Biochemist: A phenylalanine sits in a target loop, just past a glycine and a valine and flanked by acidic residues. That is our site on a secretion system C-terminal sorting domain-containing protein from a Flavobacteriales bacterium.

The target sequence is MKNFTLILCSLLFSSVAFGQLNITVSFCDESPSAVRMTGPWWGWDPNGGPVAADNGDGSWTFTFDPVPTDRMEYKVVADGVFEDLTNEPCIENQGGYFNRFWETTDPLSNDITFGQCAACATTGTETDLLSGLSIYPNPATDVLMISNDNTVDRVQMVNIFGSVVLDQNLQGTSGKLDISALSPGIYFVTVMSSNQQAVRKITVK

The 80-residue minibinder starts as SELERQLEKFRRFLRDLEEERGLVIKLEVEDHPEIPNYYVVRVYYRAKSETEWKKRLFQISKDNLERIFDIVRKNVRRKV

Predicted complex (target, then binder):
């Protein structure tokens, strides 16, 4: 009988209903005063669904005890504003509707970010600030043009030996580099925007 | 009137955002067809150099309409 009791403790894994579902919501650059969810179970009433607990660190947690037995379709509502998940990569498009789902096979502890799939930018780069970067002409002779959709802070050029031969603050979306003093050869141009950078190979003639 | 002041404030906000980001922005605001005391806000935007419009749709409580400025600023940009 005593050994049977120990075996019963190892069987607790067959009953997921003992746990609880937690969905924790983070907010990027905002501090809501009230966080709720809604969905089909609540008639899509923005005031009809569960209220999240404020964790005190900028995140908010919904708790479901017992764990739901069916998939849950939902959307987070913060201070009366529905999150917009249109075309988010982790959100299934269902006939033009972009709502979250918790599946019964999903983890019981879930972290989400209001209005998006990606975490807030404080831990990494979610926006490519240099995707519109254009450096021309290539080959170049006297002048190199820099163009980008976002502000470029700084531009450096190095030769093939790794020596910095040009270093210029730009602080704009376009700029001109005077390269007339550079010897013909291959150079690497590093373009910096905030904490991001891109490197391009340029031939000077 | 207060409505006229809000509309003028909103038009100035849009002009500033268009200049800041090089965009053309159009807004449509209507009463939500299903949720009482809510608006549906449709934001159409494109870069000045482009012809294709992008669209975002927001559902917002009429009691929190001032949040529309922050929502538009955060979600209407050249690149996602």
């Amino acid at each position: 009988m005593k050994n049977f009791t120990l075996i019963l403790c190892s069987l607790l894994f067959s009953s997921v209903a003992f746990g609880q579902l937690n969905i924790t919501v983070s907010f990027c650059d905002e501090s809501p005063s009230a966080v709720r969810m809604t969905g089909p179970w609540w008639g899509w009433d923005p005031n009809g669904g569960p209220v999240a607990a404020d964790n005190g660190d900028g995140s908010w947690t919904f708790t479901f005890d017992p764990v739901p037995t069916d998939r849950m379709e939902y959307k987070v509502v913060a201070d009366g504003v529905f999150e917009d998940l249109t075309n988010e990569p982790c959100i299934e498009n269902q006939g033009g509707y972009f709502n979250r789902f918790w599946e019964t096979t999903d983890p019981l502890s879930n972290d989400i970010t209001f209005g998006q799939c990606a975490a807030c930018a404080t831990t990494g780069t979610e926006t490519d600030l240099l995707s519109g970067l254009s450096i021309y002409p290539n080959p170049a002779t006297d002048v190199l043009m820099i163009s980008n959709d976002n502000t470029v802070d700084r531009v450096q050029m190095v030769n093939i030996f790794g020596s910095v031969v040009l270093d210029q603050n730009l602080q704009g979306t376009s700029g001109k580099l005077d390269i007339s003093a550079l010897s013909p050869g291959i150079y690497f141009v590093t373009v910096m925007s905030s904490n991001q950078q891109a490197v391009r190979k340029i031939t000077v003639k | 009137s207060e409505l006229e002041r809000q509309l003028e404030k909103f038009r100035r906000f849009l002009r500033d955002l268009e200049e800041e980001r090089g965009l053309v922005i159009k807004l449509e605001v209507e009463d939500h067809p299903e949720i009482p005391n809510y608006y549906v806000v449709r934001v159409y935007y494109r870069a000045k150099s482009e012809t294709e419009w992008k669209k975002r749709l927001f559902q917002i409580s009429k009691d929190n309409l001032e949040r529309i400025f922050d929502i538009v600023r955060k979600n209407v940009r050249r690149k996602v």

How do they meet?

Structural biologist: Every structure and binding effect here is predicted from modelled interfaces, not measured. That phenylalanine is the target's F82. The binder's third strand pairs with its loop, Q59 to F82 and S61 to G80, while the binder's I35 and Y38 cover P46 and F82. Binder I60 and I71 rest against V81, and R56 and R67 form salt bridges to the surrounding acids.

Biochemist: The first step is S61→P, in the binder's third strand. What happens?

Structural biologist: It is predicted to bind more tightly and becomes the running best. Proline has no amide hydrogen, and the backbone hydrogen bond to target G80 goes, but the ring fits against both G80 and V81. The pose shifts: binder R56 settles against D84, and R67 trades its salt bridges with E30 and D79 for a hydrogen bond to the D79 backbone. The new fit may outweigh those losses.

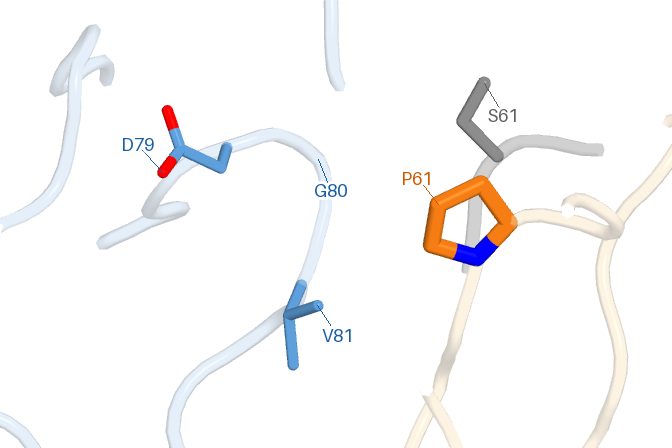
S61→P beside target D79, G80 and V81, with the old side chain gray, the new one orange and target residues blue. Throughout, dashed lines are the polar contacts of just the one model drawn; the text counts only contacts that most of the models share.

Biochemist: What about the binder's S49→G and V80→E in loops, with R67→L and I71→L in the second helix?

Structural biologist: That combination is strongly disfavored by the calculation, and no reliable pose emerges. Previously R67 bonded to target D79 and I71 touched V81, while neither loop position made steady contact. Disturbing the helix face is a plausible cause, but no single edit can be blamed.

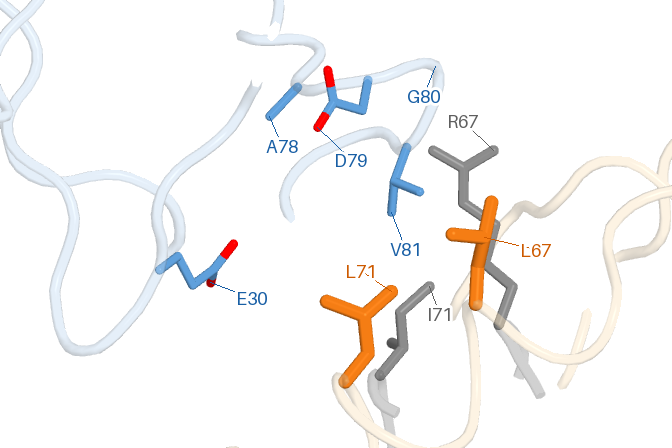
R67→L and I71→L, laid onto the earlier pose, near target E30, A78, D79, G80 and V81.

Biochemist: And R56→K, in the third strand?

Structural biologist: It is expected to be a weaker binder. Lysine keeps the salt bridge to target D84 but no longer lies against that residue as arginine's flat guanidinium-tipped side chain did. Charge alone seems insufficient here.

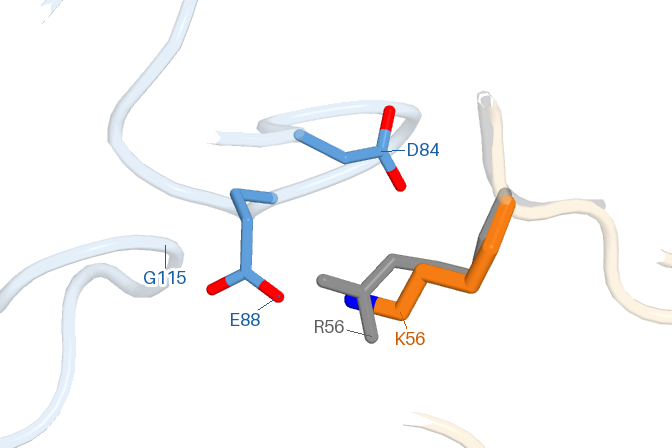
R56→K near target D84, E88 and G115, with the old binder laid onto the new pose.

Biochemist: How does I68→Q fare, in the second helix?

Structural biologist: It is a far better predicted binder, and the new running best. Isoleucine had no steady target contact. Glutamine hydrogen-bonds to the D79 backbone and lies against V81, so its polar tip and nonpolar stem both seem useful. As the pose shifts, binder R56 reaches the T86 backbone, I71 meets A78, and R67 exchanges its backbone bond for a salt bridge to D79, though P61 leaves V81.

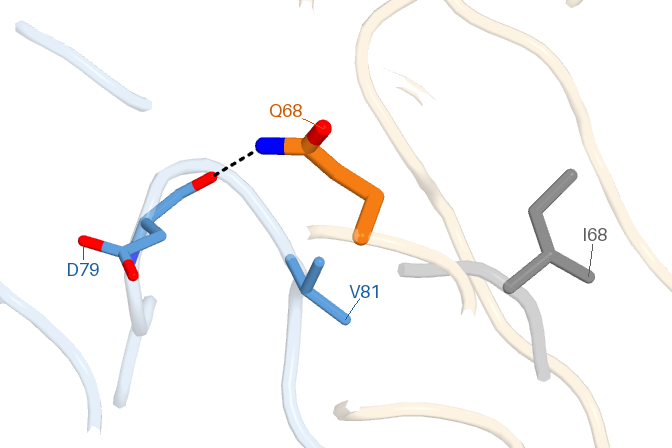
I68→Q near target D79 and V81, with the old binder laid onto the new pose.

Biochemist: Next comes L57→R, in the third strand.

Structural biologist: Predicted binding hardly changes, so leucine stays. The backbone hydrogen bond this position made to target D84 fades to a glancing contact, and the added charge finds no steady partner.

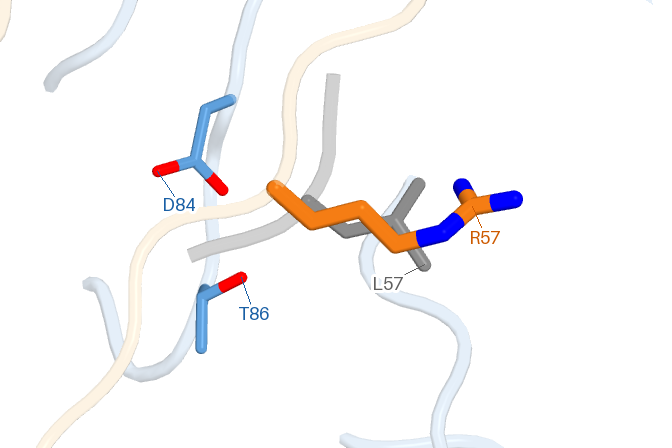
L57→R near target D84 and T86.

Biochemist: Suppose K55→H in that strand joins I71→M, N75→Q and K79→N in the second helix?

Structural biologist: The calculation finds little difference, and none is kept. H55 rests against target T86, M71 retains most of isoleucine's contacts, and Q75 reaches F114 and the D84 backbone. However, N79 loses lysine's salt bridges to D84 and E88, and binder Q68 loses its bond to D79. Gains and losses may cancel.

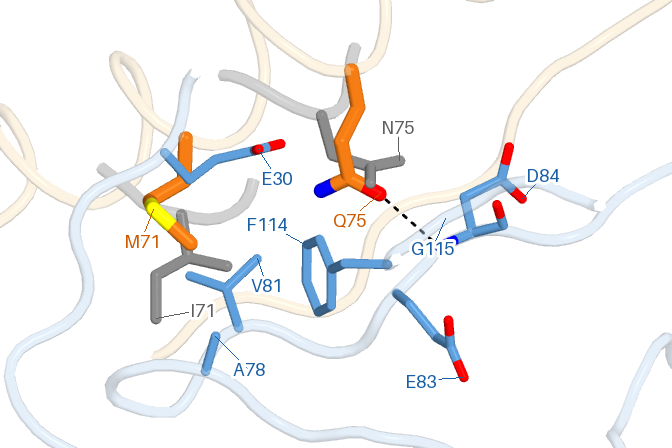
I71→M and N75→Q among target E30, A78, V81, E83, D84, F114 and G115.

Biochemist: What does R56→H do in the third strand?

Structural biologist: It is expected to bind about as well, so arginine remains. Histidine gives up the salt bridge and the bond to target T86, but it hydrogen-bonds to D84 and stays nestled against it. Taken with the lysine result, this suggests that a flat, polar group fitting closely matters more than a full charge.

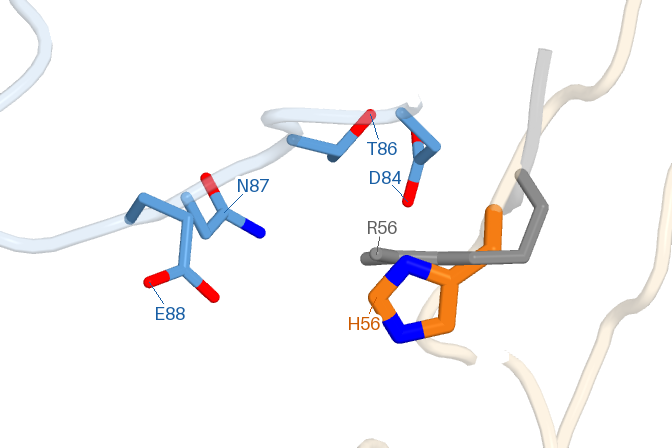
R56→H near target D84, T86, N87 and E88.

Biochemist: Now take Y38→N in the second strand, with R67→Q, V72→L and K79→Y in the second helix.

Structural biologist: This variant is predicted to bind far more weakly, and cannot be placed with confidence. Binder Y38 had covered target P46, G80 and F82 and bonded to the G80 backbone, which is a lot to ask of a small asparagine. But R67 and K79 had salt bridges too, and V72 grazed V81, so the cause remains unresolved.

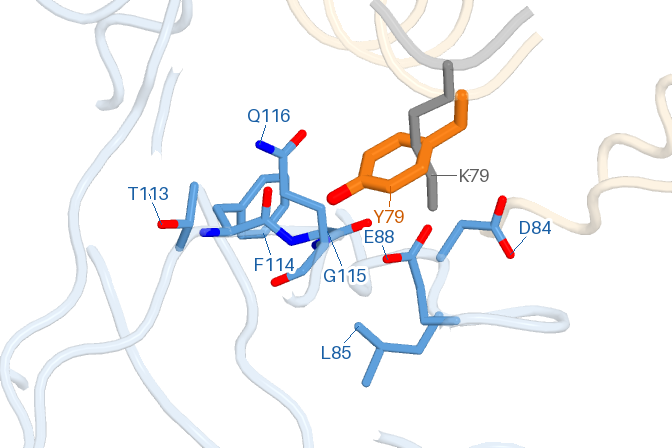
K79→Y, laid onto the earlier pose, near target D84, L85, E88, F114 and G115.

Biochemist: And K55→E and L57→R in the third strand, with R67→I and N75→Q in the second helix?

Structural biologist: The calculation favors this set, and all four edits enter the running best. Q75 bonds to target E30 and lies against F114, both of which the shorter asparagine only brushed. R57 keeps the backbone bond to D84 and adds one to G96. I67 stays against D79 without a salt bridge, while E55 still only skims T86. L57→R alone made no difference and N75→Q appeared in a neutral set, so the credit belongs to the combination.

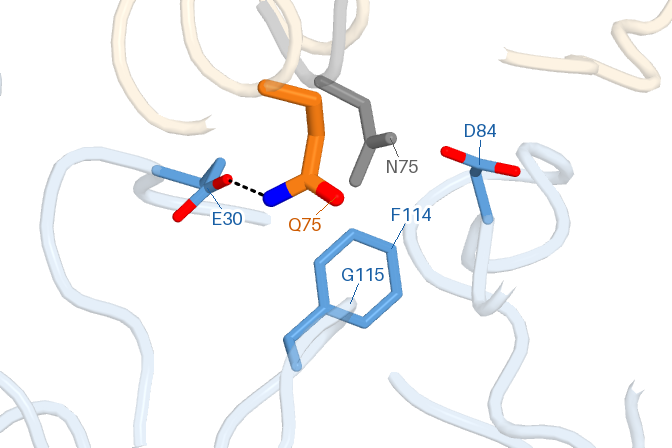
N75→Q near target E30, D84, F114 and G115.

Biochemist: What of R15→K, in the first helix?

Structural biologist: Predicted affinity is essentially unchanged, and the edit is dropped. Neither side chain has a steady contact with the target.

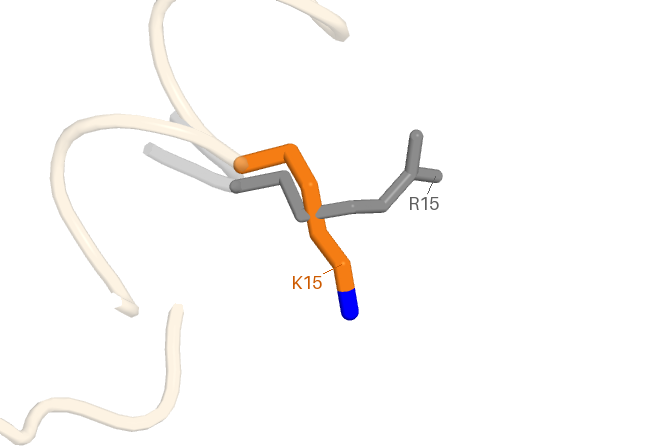
R15→K, with no target residue close enough to draw.

Biochemist: Consider K9→W in the first helix, R56→L in the third strand, and R77→Y and R78→V in the second helix.

Structural biologist: That is a poorer predicted binder, and its pose shifts. L56 still touches target D84 but cannot form arginine's salt bridges to D84 and E88 or its bond to T86. Binder R78 had lain against C28, paired with D29 and E30, and bonded to Q116, whereas valine only grazes Q116. Positions 9 and 77 make no steady contact either way. Stripping polar partners from an acidic surface probably hurts, though the edits aren't separated.

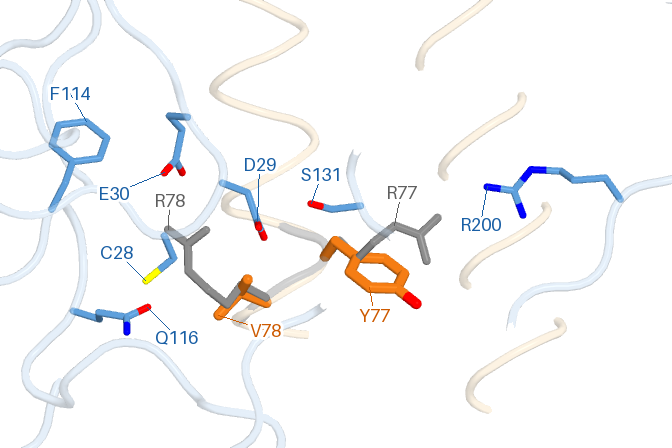
R78→V and R77→Y, with target residues including C28, D29, E30, F114 and Q116.

Biochemist: How about K79→Y by itself, in the second helix?

Structural biologist: It is neither favored nor disfavored, so lysine stays. Tyrosine loses the salt bridge to target D84 but keeps the hydrogen bonds to the D84 and G115 backbones and settles against G115. The charge looks dispensable, and this edit alone is unlikely to explain the earlier loss of the pose.

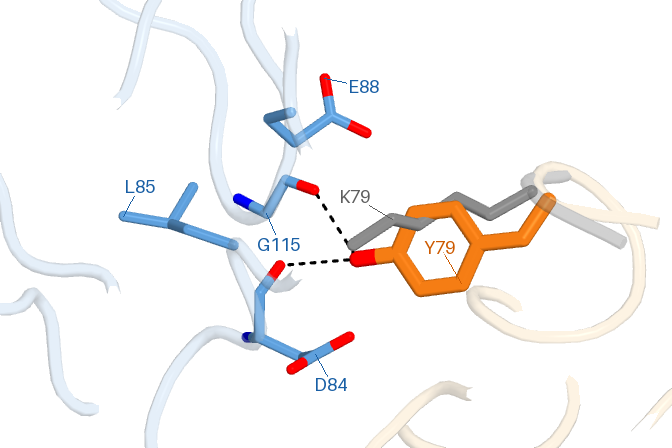
K79→Y near target D84, L85, E88 and G115.

Biochemist: Then R12→L in the first helix, E55→K and I60→V in the third strand, and Q68→V in the second helix?

Structural biologist: The result is expected to be a much weaker binder. V68 loses glutamine's hold on target D79 and V81, and in the shifted pose binder I71 and K74 leave E30 while I67 moves from D79 to V81. V60 still meets V81, K55 rests against T86, and L12 has no steady contact. Since introducing Q68 helped so much, its removal is the leading suspect, though unproven.

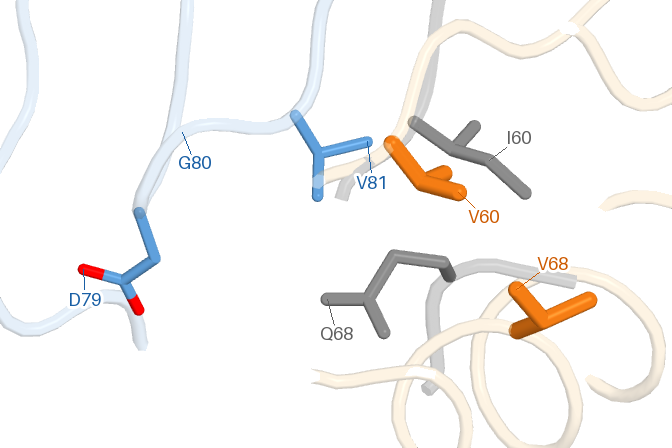
I60→V and Q68→V near target D79, G80 and V81.

Biochemist: What follows from I71→V, in the second helix?

Structural biologist: It is predicted to bind far more weakly. Isoleucine spanned target E30, A78 and V81, while valine, one carbon shorter, reaches only V81. Binder I67 also loses D79, and Q75 its bond to E30. Reach seems necessary to seat this helix, which fits the longer methionine being tolerated in an earlier set.

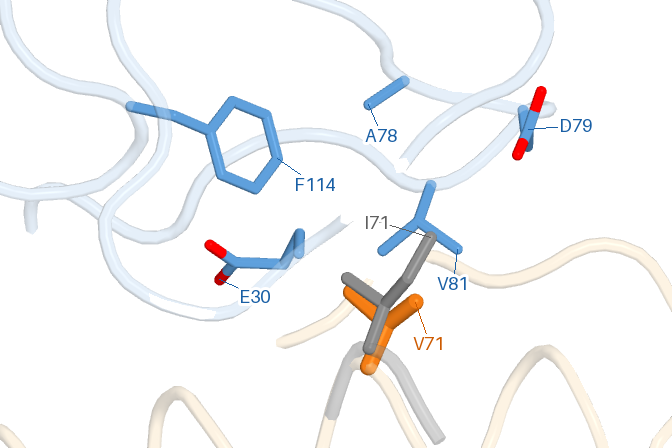
I71→V among target E30, A78, D79, V81 and F114.

Biochemist: And R5→E, in the first helix?

Structural biologist: The predicted binding is much the same, and arginine is retained. Neither residue engages the target, which probably explains why reversing the charge matters so little.

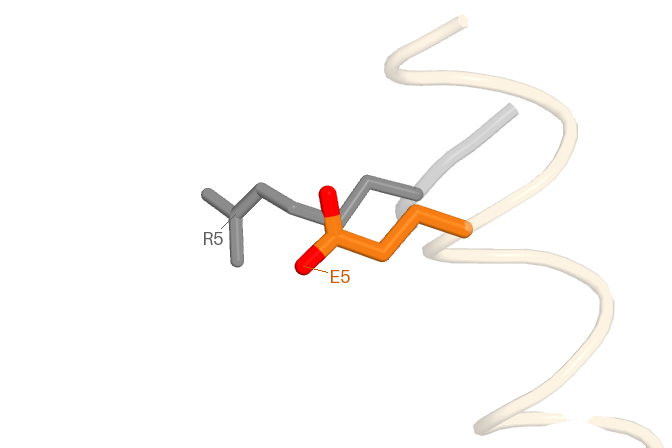
R5→E, with no target residue close enough to draw.

Biochemist: What happens with R57→Q, in the third strand?

Structural biologist: It is a comparable predicted binder and is not adopted. Glutamine loses the bonds to target D84 and G96, while binder I71 regains contact with D79. As with L57→R, side-chain identity here seems to count for little.

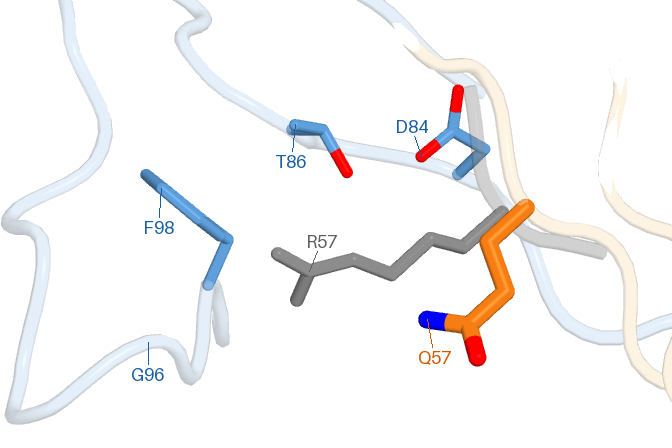
R57→Q near target D84, T86, G96 and F98.

Biochemist: And R12→E, in the first helix?

Structural biologist: The calculation is indifferent, so the running best stands. Neither side chain holds a steady target contact.

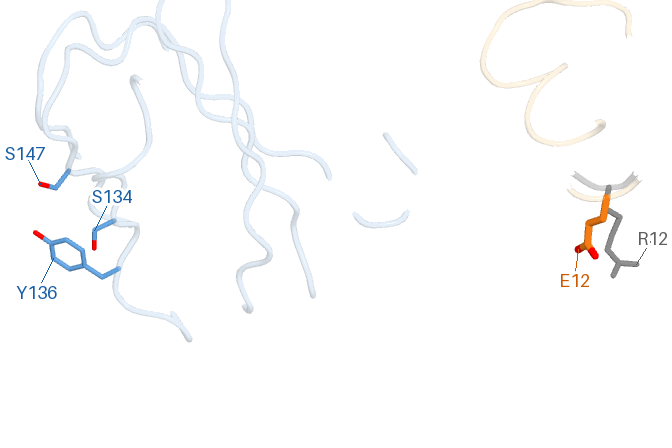
R12→E, with target S134, Y136 and S147.

Biochemist: Which design comes out best overall?

Structural biologist: The one carrying K55→E, L57→R, S61→P, R67→I, I68→Q and N75→Q. It is expected to be a far stronger binder than the start, with a confidently modelled interface.

Its sequence is SELERQLEKFRRFLRDLEEERGLVIKLEVEDHPEIPNYYVVRVYYRAKSETEWKERRFQIPKDNLEIQFDIVRKQVRRKV

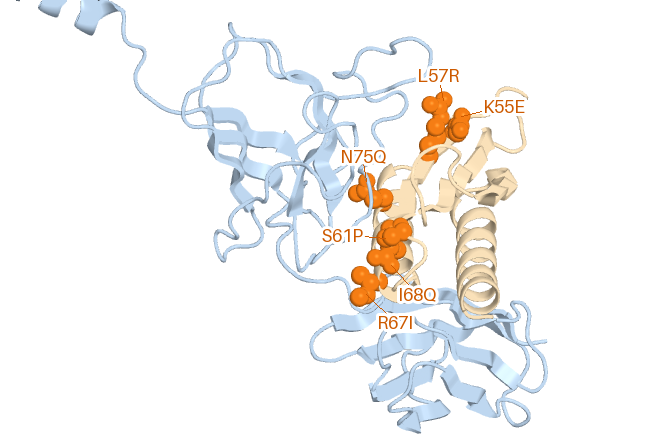
The final complex, target pale blue and binder pale orange, with side chains that differ from the start as orange spheres.

Biochemist: So what does this target want from a binder?

Structural biologist: The predictions favor a strand paired with the target's F82 loop and a helix alongside it. Binder Q59 supplies backbone pairing, I35 and Y38 cover P46 and F82, and I60 meets V81, though none of these was varied alone. The clearest preferences are proline at 61 against G80, glutamine at 68 for the D79 backbone and V81, and a nonpolar side chain at 71 long enough to reach A78 and E30.

At the acidic rim, they favor arginine or histidine at 56, fitted against D84. Q75 and R78 engage the E30 side, on evidence from grouped edits only. Positions 57 and 79 accept some variety, as do the first-helix positions tested alone. The predictions argue against shortening 71, putting lysine at 56, or adopting combinations that strip away Y38, Q68 or the arginines at 56 and 78. Even on this acidic site, they seem to reward close fit and well-placed hydrogen bonds more than positive charge itself.